# Varying a nanobody against antibiotic biosynthesis monooxygenase

Target, antibiotic biosynthesis monooxygenase from Actinomycetes: MILVVFRSRFSEQYDHEYETTEDYLAKKVRAVYGDDLVQVKNYETEDGERLALVWWRDPETLARWRADVEHHNAQQQGKEKWYAFYELTVAEVIRTSSTLEPEAYPAP

Starting nanobody: EVQLVESGGGLVQAGGSLRLFCAASGFTVKYFGLAWLRQAPGKRREWVADIFIGGKTYYADSVKDRFTISRDNAKNTVSLQMNSLKPEDTAIYFCARHRGPEWLLPSDGDDKYNYWGQGTQVTVSS

In silico complex, binder last:
């Protein structure tokens, strides 16, 4: 189980182009990699800092997504245009402990 | 707690003007996209205008060149200036905050917005 943590804030250059690109990529992820995309959670602060938590079943599927040309192009545009800053962390899940129902939380 | 409160609705004659206000609390409007939507009796809610973080604006074809969305960061408000009003502009007008693109989640129509105001009635008489 791999956990991806994406912390960011949008720049003043953020616009409709990002929403279109992200919507397309999100649909592609579900269509092609959906069985390995265990969960996505998105959070935001009052001052616009955003946090995404993404659980991937295995590292090989995550590697294929990262190598995807369309995903790669969106990352380059995000770095140069849409984000004031971002921080991407990739971690291996060692342990999960939860009071949630098993279907609402990824199994280790 | 995130809240949006609309005001400025009322009765106006066709060809007249009206300005709507949306007061936001629980977040800073500077860092979010906001929108106006409207719902006429017996119709689906429709998008009217957007304002993005950097100040870019977009309008539905039916209101383009008549309506202006703007943001006041100092007052933490969004407004909609409505000119050359027509009877077909009669509706409940809602202020909404963009959910924003969620990483790896597609955005769909009504799912674009995560917070809504209660709405303010605008009635345009002939």
């Amino acid at each position: 189980m791999i956990l991806v943590v994406f912390r960011s804030r949008f720049s003043e250059q953020y616009d409709h182009e990002y929403e279109t690109t992200e919507d397309y990529l999100a649909k592609k992820v579900r269509a092609v990699y959906g069985d390995d995309l265990v969960q996505v959670k998105n959070y935001e602060t009052e001052d616009g800092e955003r946090l995404a938590l993404v659980w991937w079943r295995d590292p090989e599927t995550l590697a294929r997504w990262r190598a995807d040309v369309e995903h790669h192009n969106a990352q380059q545009q995000g770095k140069e245009k849409w984000y004031a800053f971002y921080e991407l962390t990739v971690a291996e899940v060692i342990r999960t402990s939860s009071t949630l129902e098993p279907e609402a939380y990824p199994a280790p | 707690e995130v809240q949006l409160v609309e005001s400025g609705g009322g009765l106006v004659q066709a060809g007249g003007s009206l300005r709507l206000f949306c007061a936001a609390s629980g977040f800073t409007v500077k860092y979010f996209g906001l929108a106006w939507l409207r719902q006429a009796p017996g119709k689906r809610r429709e998008w009217v205008a957007d304002i993005f973080i950097g100040g870019k604006t977009y309008y539905a074809d039916s209101v383009k060149d008549r309506f202006t969305i703007s943001r006041d960061n100092a007052k933490n408000t969004v407004s909609l200036q409505m000119n050359s009003l027509k009877p077909e502009d009669t509706a409940i007008y809602f202020c909404a905050r963009h959910r924003g693109p969620e990483w790896l989640l597609p955005s769909d129509g009504d799912d674009k917005y995560n917070y809504w105001g209660q709405g303010t009635q605008v009635t345009v008489s002939s």

The site combined acidic patches with a hydrophobic region. The binder's CDR1 lay along target residues Glu46 to Gly48, while CDR2 met the target's Tyr14, Asp15, His16 and Glu19. CDR3 paired with target Glu44 and reached target Phe6, Val40 and Trp65. Numbering is sequential along each chain and follows no antibody scheme.

All structures and outcomes were computed rather than measured, with shifts in binding reflecting how a structure prediction model scored each variant's interface. Each trial modified the running best and was compared with it.

## Trial 1: Arg97 to Gly

Predicted affinity fell sharply with glycine at position 97. The CDR3 arginine had formed a salt bridge with target Glu44, and the variant could not be placed reliably. Losing that charge pair was a likely cause, although glycine may also have loosened the loop.

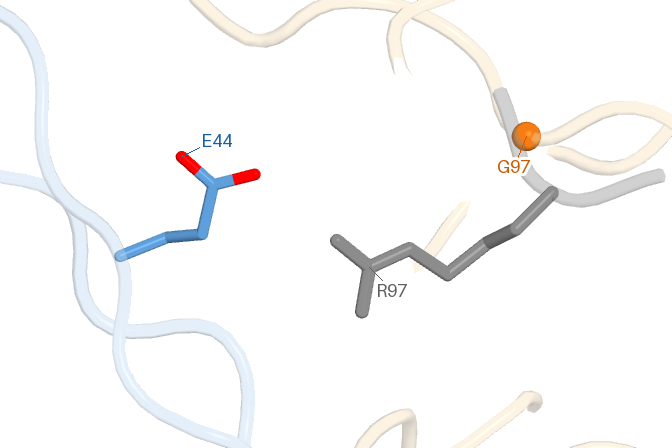
Arg97 to Gly beside target Glu44, with the old side chain gray, the new orange and target residues blue in all close-ups. Throughout, dashed lines are the polar contacts of just the one model drawn; the text follows the consensus of the predictions, so the two can differ.

## Trial 2: Tyr31 to Lys, Gly100 to Trp and Trp103 to Tyr

Together, these changes were expected to reduce affinity. Binder Tyr31 had rested against target Asp47 and Gly48, Gly100 had grazed target Arg50, and Trp103 had contacted target Phe6. The new pose was uncertain, and no single change could be blamed.

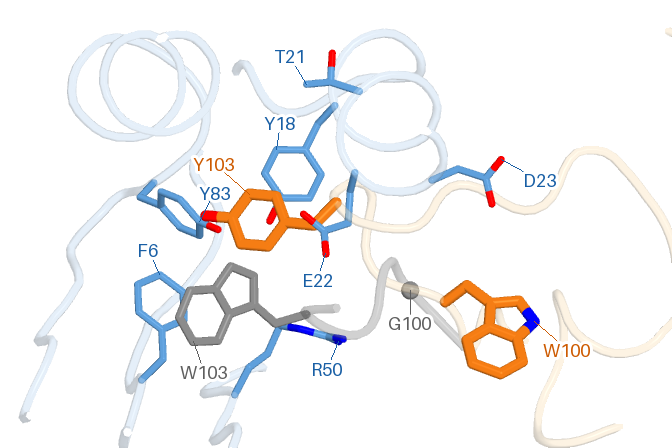
Trp103 to Tyr and Gly100 to Trp, overlaid on the earlier pose near target Phe6, Tyr18, Glu22 and Arg50.

## Trial 3: Gly26 to Arg, Phe32 to Gln and Pro101 to Asp

This variant was far inferior by the score, so the start remained the running best. In CDR1, Gly26 had brushed target Glu46, and Phe32 had covered target Glu46 and Gly48. Binder Pro101 had nestled among the target's Phe10, Tyr14, Tyr18, Glu19 and Glu22. Those glutamates might repel an aspartate, but three changes and no dependable pose left the cause open.

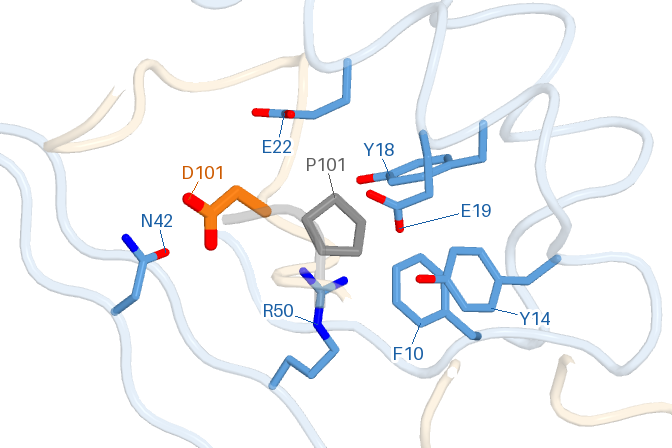
Pro101 to Asp among target Phe10, Tyr14, Tyr18, Glu19 and Glu22.

## Trial 4: Glu102 to Met, Trp103 to Phe and Leu105 to Gln

Predicted affinity rose with these CDR3 changes, and all three were carried forward. Met102 kept the contact with target Asn42 while removing a negative charge. Phe103 retained target Phe6, reached target Ala52 and Val54, and made a backbone hydrogen bond to Asn42. Gln105 stayed against target Val40, and its amide also bonded to Asn42.

Binder Leu104 exchanged target Trp65 for Val40 and gained a backbone bond to target Arg30, while binder Lys112 lost its salt bridge to target Glu19. A closer hydrophobic fit and added hydrogen bonds may have helped, though no change was isolated.

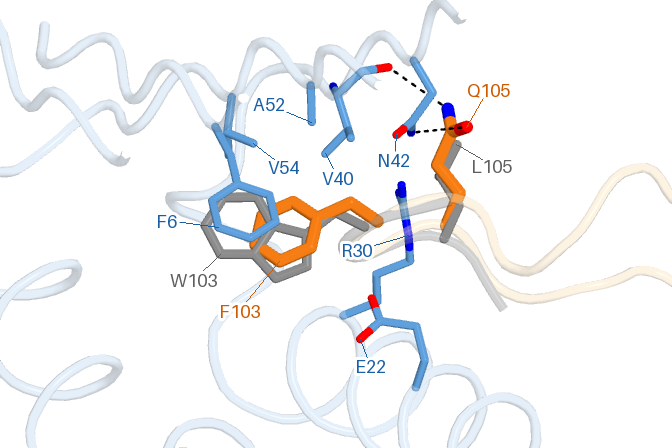
Trp103 to Phe and Leu105 to Gln with target Phe6, Val40, Asn42, Ala52 and Val54.

## Trial 5: Ser107 to Val

Valine at position 107 left predicted affinity about the same and was not kept. This CDR3 residue lost its side-chain hydrogen bond to target Asp23 but preserved the backbone one. The hydroxyl seemed dispensable, perhaps offset by gains such as binder Arg99's backbone bond to target Arg50.

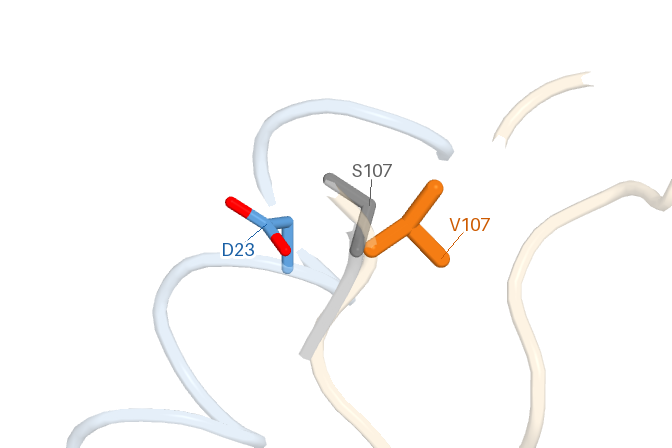
Ser107 to Val beside target Asp23.

## Trial 6: Pro106 to Ile

Replacing Pro106 with isoleucine was predicted to diminish binding. Both residues lay against target Ala26, Lys27 and Arg30, but neighbouring binder Ser107 lost its backbone bond to target Asp23. Proline's ring may have held this stretch of CDR3 in a useful shape.

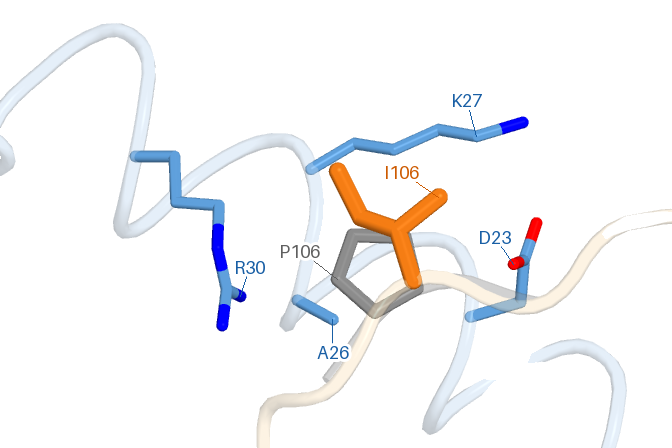
Pro106 to Ile near target Asp23, Ala26, Lys27 and Arg30.

## Trial 7: Gln105 to Arg

Arginine at position 105 was roughly equal by the score and was set aside. It gave up glutamine's contacts with target Val40 and Asn42 and only skimmed target Glu22, Ala26 and Arg30. Binder Lys56 also lost its salt bridge to target Asp15. The contacts did not explain why these losses cost so little.

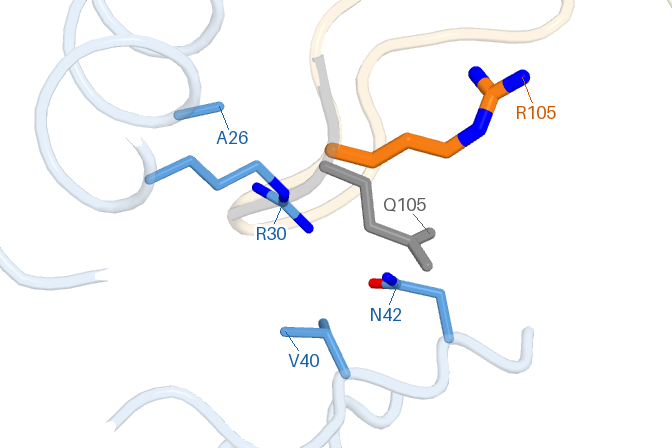
Gln105 to Arg with target Ala26, Arg30, Val40 and Asn42.

## Trial 8: Gly54 to Val, Tyr58 to His and Ser107 to Gly

This combination was expected to reduce affinity greatly. In CDR2, Gly54 had made glancing contact with target Glu12, and Tyr58 had leaned on target His16. Binder Ser107 had bonded to target Asp23. No trustworthy pose emerged, and the individual effects could not be separated.

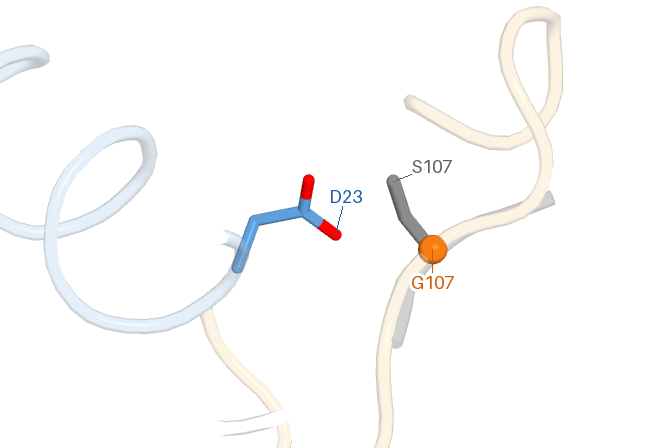
Ser107 to Gly beside target Asp23.

## Trial 9: Gly54 to Arg

Predicted affinity fell when Gly54 became arginine. The new side chain made fuller contact with target Glu12, but binder Tyr31 left target Arg9, and binder Lys56 lost its pairing with target Asp15. CDR2 may need glycine's small size or backbone freedom here.

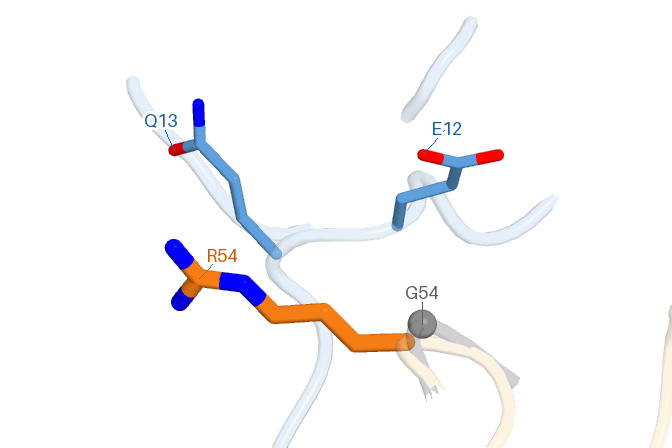
Gly54 to Arg near target Glu12 and Gln13.

## Trial 10: Ser107 to Lys

Lysine at position 107 made little difference to predicted binding and was not adopted. It kept the backbone bond to target Asp23 and traded serine's side-chain bond for a salt bridge with target Glu19. As with valine, the backbone appeared to matter more than the side chain.

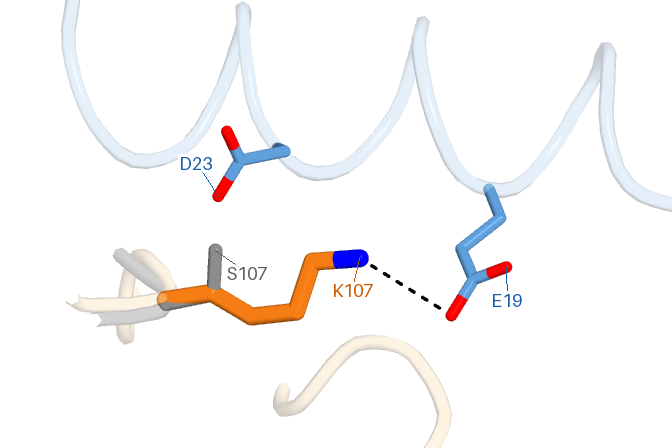
Ser107 to Lys with target Glu19 and Asp23.

## Trial 11: Arg97 to Lys

Predicted affinity held steady with lysine at position 97, so arginine stayed. Either residue formed the salt bridge with target Glu44. Taken with the glycine variant, this suggested that the position needed a long, positively charged side chain.

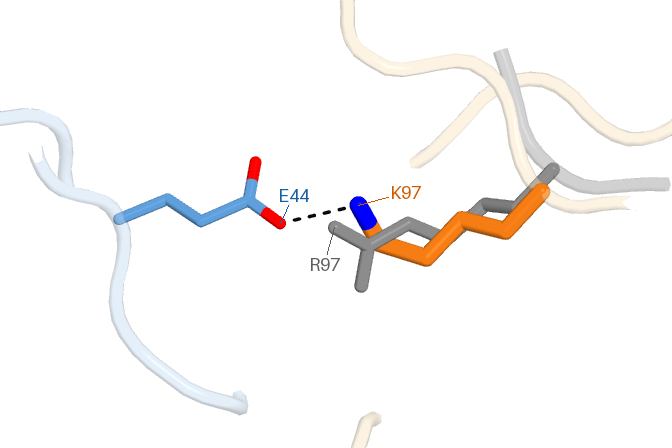
Arg97 to Lys beside target Glu44.

## Trial 12: Leu104 to Met

Methionine at position 104 scored about level with the running best and was not retained. It preserved leucine's backbone bonds to target Glu22 and Arg30 and its contacts with target Val29, Val40 and Val54. It also reached target Trp56 and Trp65, but the extra hydrophobic contact brought no predicted benefit.

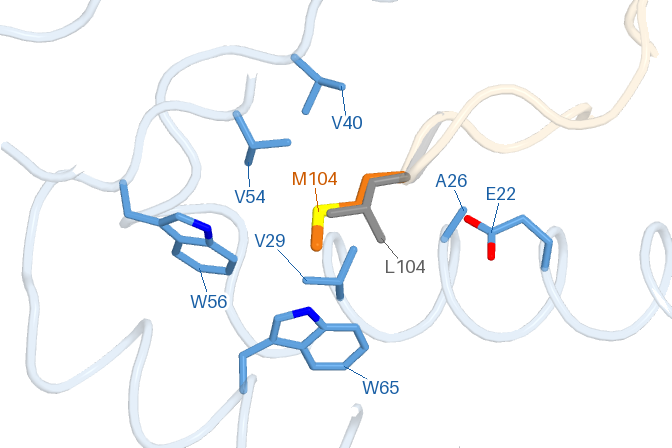
Leu104 to Met among target Val29, Val40, Val54, Trp56 and Trp65.

## Trial 13: Leu104 to Gly

Glycine at position 104 was predicted to boost binding and joined the running best. The pose shifted: leucine's contacts with the target valines disappeared, and the backbone bonded to target Glu22 and Trp65. Binder His98 gained a hydrogen bond to target Glu19, and binder Arg99 and Gly100 gained backbone bonds to target Arg50.

Some contacts were lost, including binder Phe32's with target Glu46. Removing the side chain probably let CDR3 settle into an arrangement that outweighed those losses.

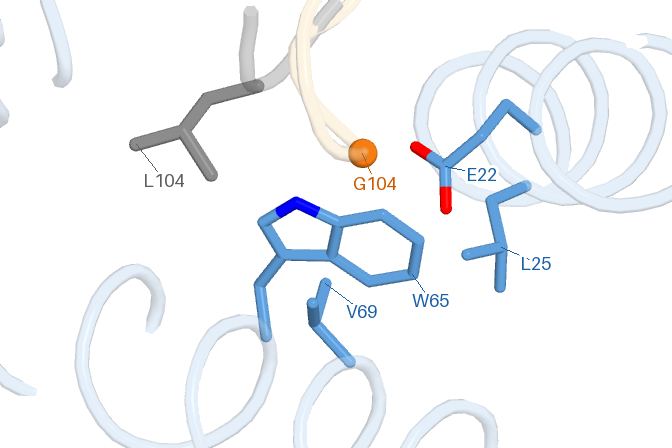
Leu104 to Gly, with the old binder overlaid on the new pose near target Glu22, Leu25, Trp65 and Val69.

## Trial 14: Gly104 to Val

Valine at position 104 was inferior by the score, so glycine remained. The pose moved again as valine met target Val29, Leu37 and Val40, and its backbone bonded to target Arg30 in place of Glu22 and Trp65. Binder His98 and Gly100 lost their new hydrogen bonds, supporting the idea that a side chain here obstructed the preferred arrangement.

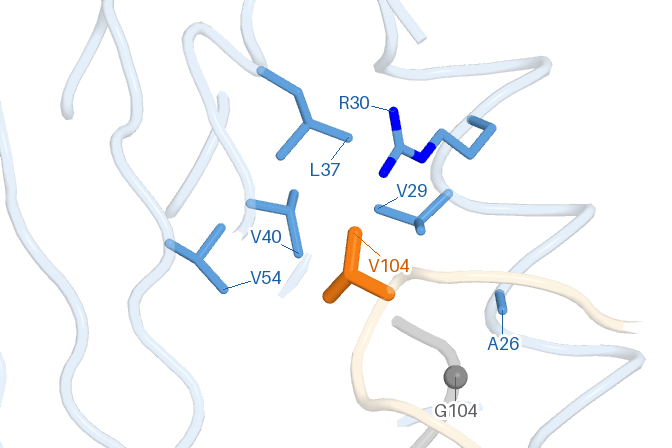
Gly104 to Val, with the old binder overlaid on the new pose near target Val29, Arg30, Leu37 and Val40.

## Trial 15: Gly33 to Ala

Changing Gly33 to alanine was expected to enhance affinity and was carried forward. The CDR1 glycine had made no consistent contact, and alanine only brushed target Tyr14. However, binder Ile53 gained contacts with target Glu12 and Tyr14, and binder Pro101 with target Tyr18. The methyl group may have acted indirectly by steadying nearby loops.

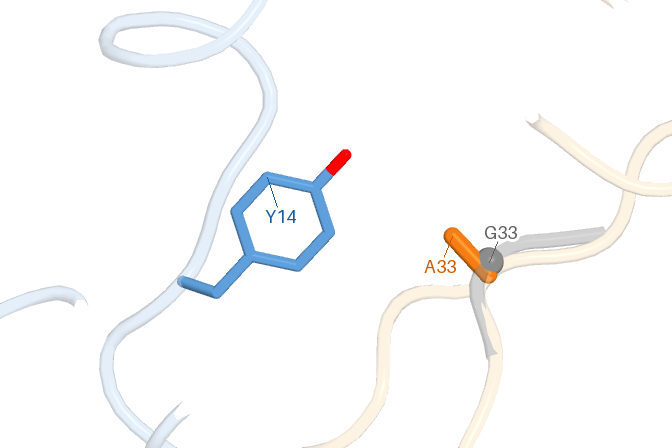
Gly33 to Ala beside target Tyr14.

## Trial 16: Phe52 to Ile

With isoleucine at position 52, predicted affinity fell. The CDR2 phenylalanine had spanned target Tyr14, Asp15, His16 and Glu19, whereas isoleucine reached only Asp15. A new hydrogen bond from binder Asp50 to target His16 apparently could not replace the broad aromatic face.

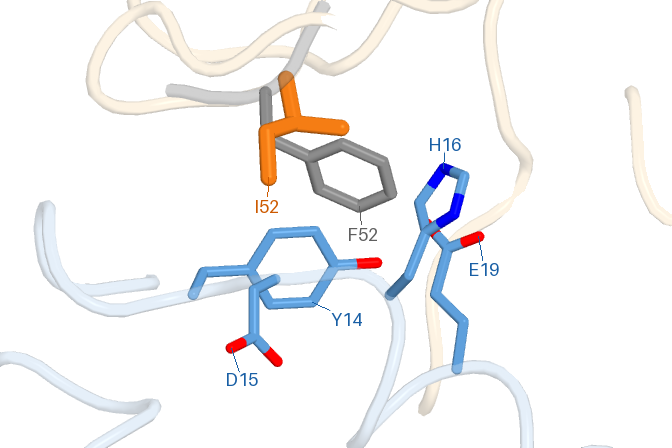
Phe52 to Ile with target Tyr14, Asp15, His16 and Glu19.

## Trial 17: Phe52 to Tyr

Tyrosine at position 52 left predicted binding essentially unchanged, and phenylalanine stayed. The ring kept its partners and added a hydrogen bond to target Glu19. The pose shifted, with binder Phe32 exchanging target Glu44 for Glu46 and binder Ile53 leaving target Glu12. The ring seemed to be the important feature.

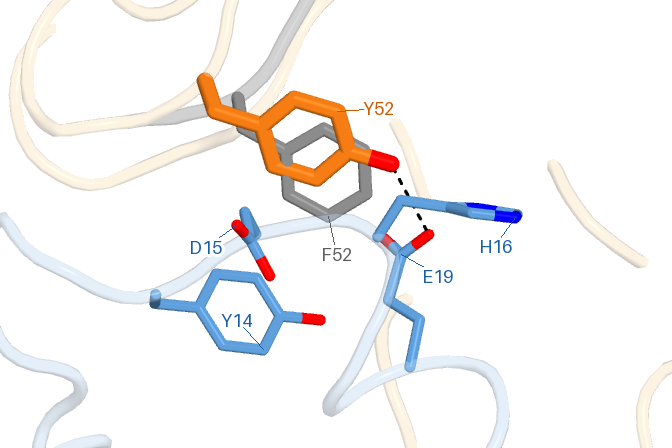
Phe52 to Tyr with target Tyr14, Asp15, His16 and Glu19.

## Trial 18: Phe27 to Tyr, Tyr31 to Leu and Tyr58 to Val

These changes were predicted to diminish binding. Binder position 27 lost target Glu46, Leu31 kept target Asp47, and the smaller Val58 scarcely reached target His16. In the shifted pose, binder Phe103 gained hydrophobic contacts, but binder Thr28 and Gly100 lost backbone bonds to target Glu46 and Arg50, respectively. Disruption at either CDR1 or CDR2 could have contributed.

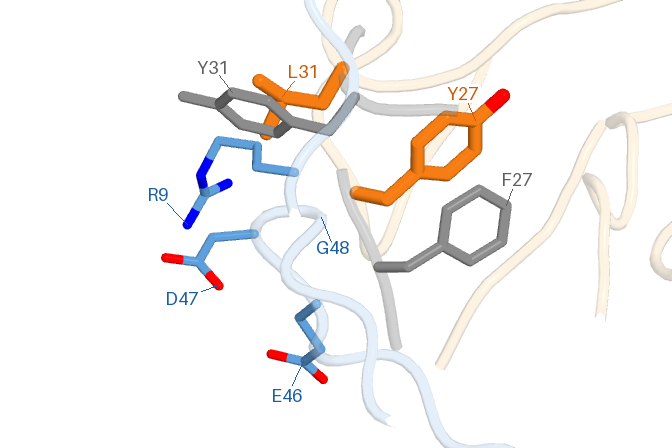
Tyr31 to Leu and Phe27 to Tyr near target Arg9, Glu46, Asp47 and Gly48.

## The overall best design

The design from trial 15 was far superior to the start by the score and had a confidently predicted interface. It carried Gly33 to Ala, Glu102 to Met, Trp103 to Phe, Leu104 to Gly and Leu105 to Gln.

Final nanobody: EVQLVESGGGLVQAGGSLRLFCAASGFTVKYFALAWLRQAPGKRREWVADIFIGGKTYYADSVKDRFTISRDNAKNTVSLQMNSLKPEDTAIYFCARHRGPMFGQPSDGDDKYNYWGQGTQVTVSS

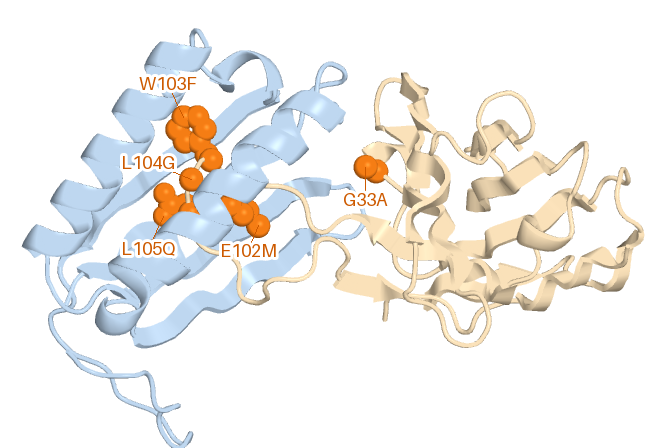
The final complex, with the target pale blue, the binder pale orange and side chains that differ from the start as orange spheres.

## What this target wants from a binder

The predictions favored arginine or lysine at binder position 97 opposite target Glu44, an aromatic ring at 52 against target Tyr14 and His16, and alanine at 33. In the best design, binder Phe27 and Thr28 held target Glu46, while binder Lys56 and Lys112 paired with target Asp15 and Glu19.

In CDR3, they favored glycine at 104 with hydrophobic residues nearby. Binder Pro101 met target Phe10 and Tyr18, Met102 and Phe103 met target Phe6, and Pro106 met target Val29, Leu37 and Val40. The loop's backbone bonded to target Glu22, Arg50 and Trp65. Binder positions 105 and 107 tolerated single changes, though only the earlier pose was tested.

The predictions argued against glycine at binder position 97, isoleucine at 52 or 106, arginine at 54, and hydrophobic side chains at 104, where leaving room for the backbone appeared to matter more than adding contact.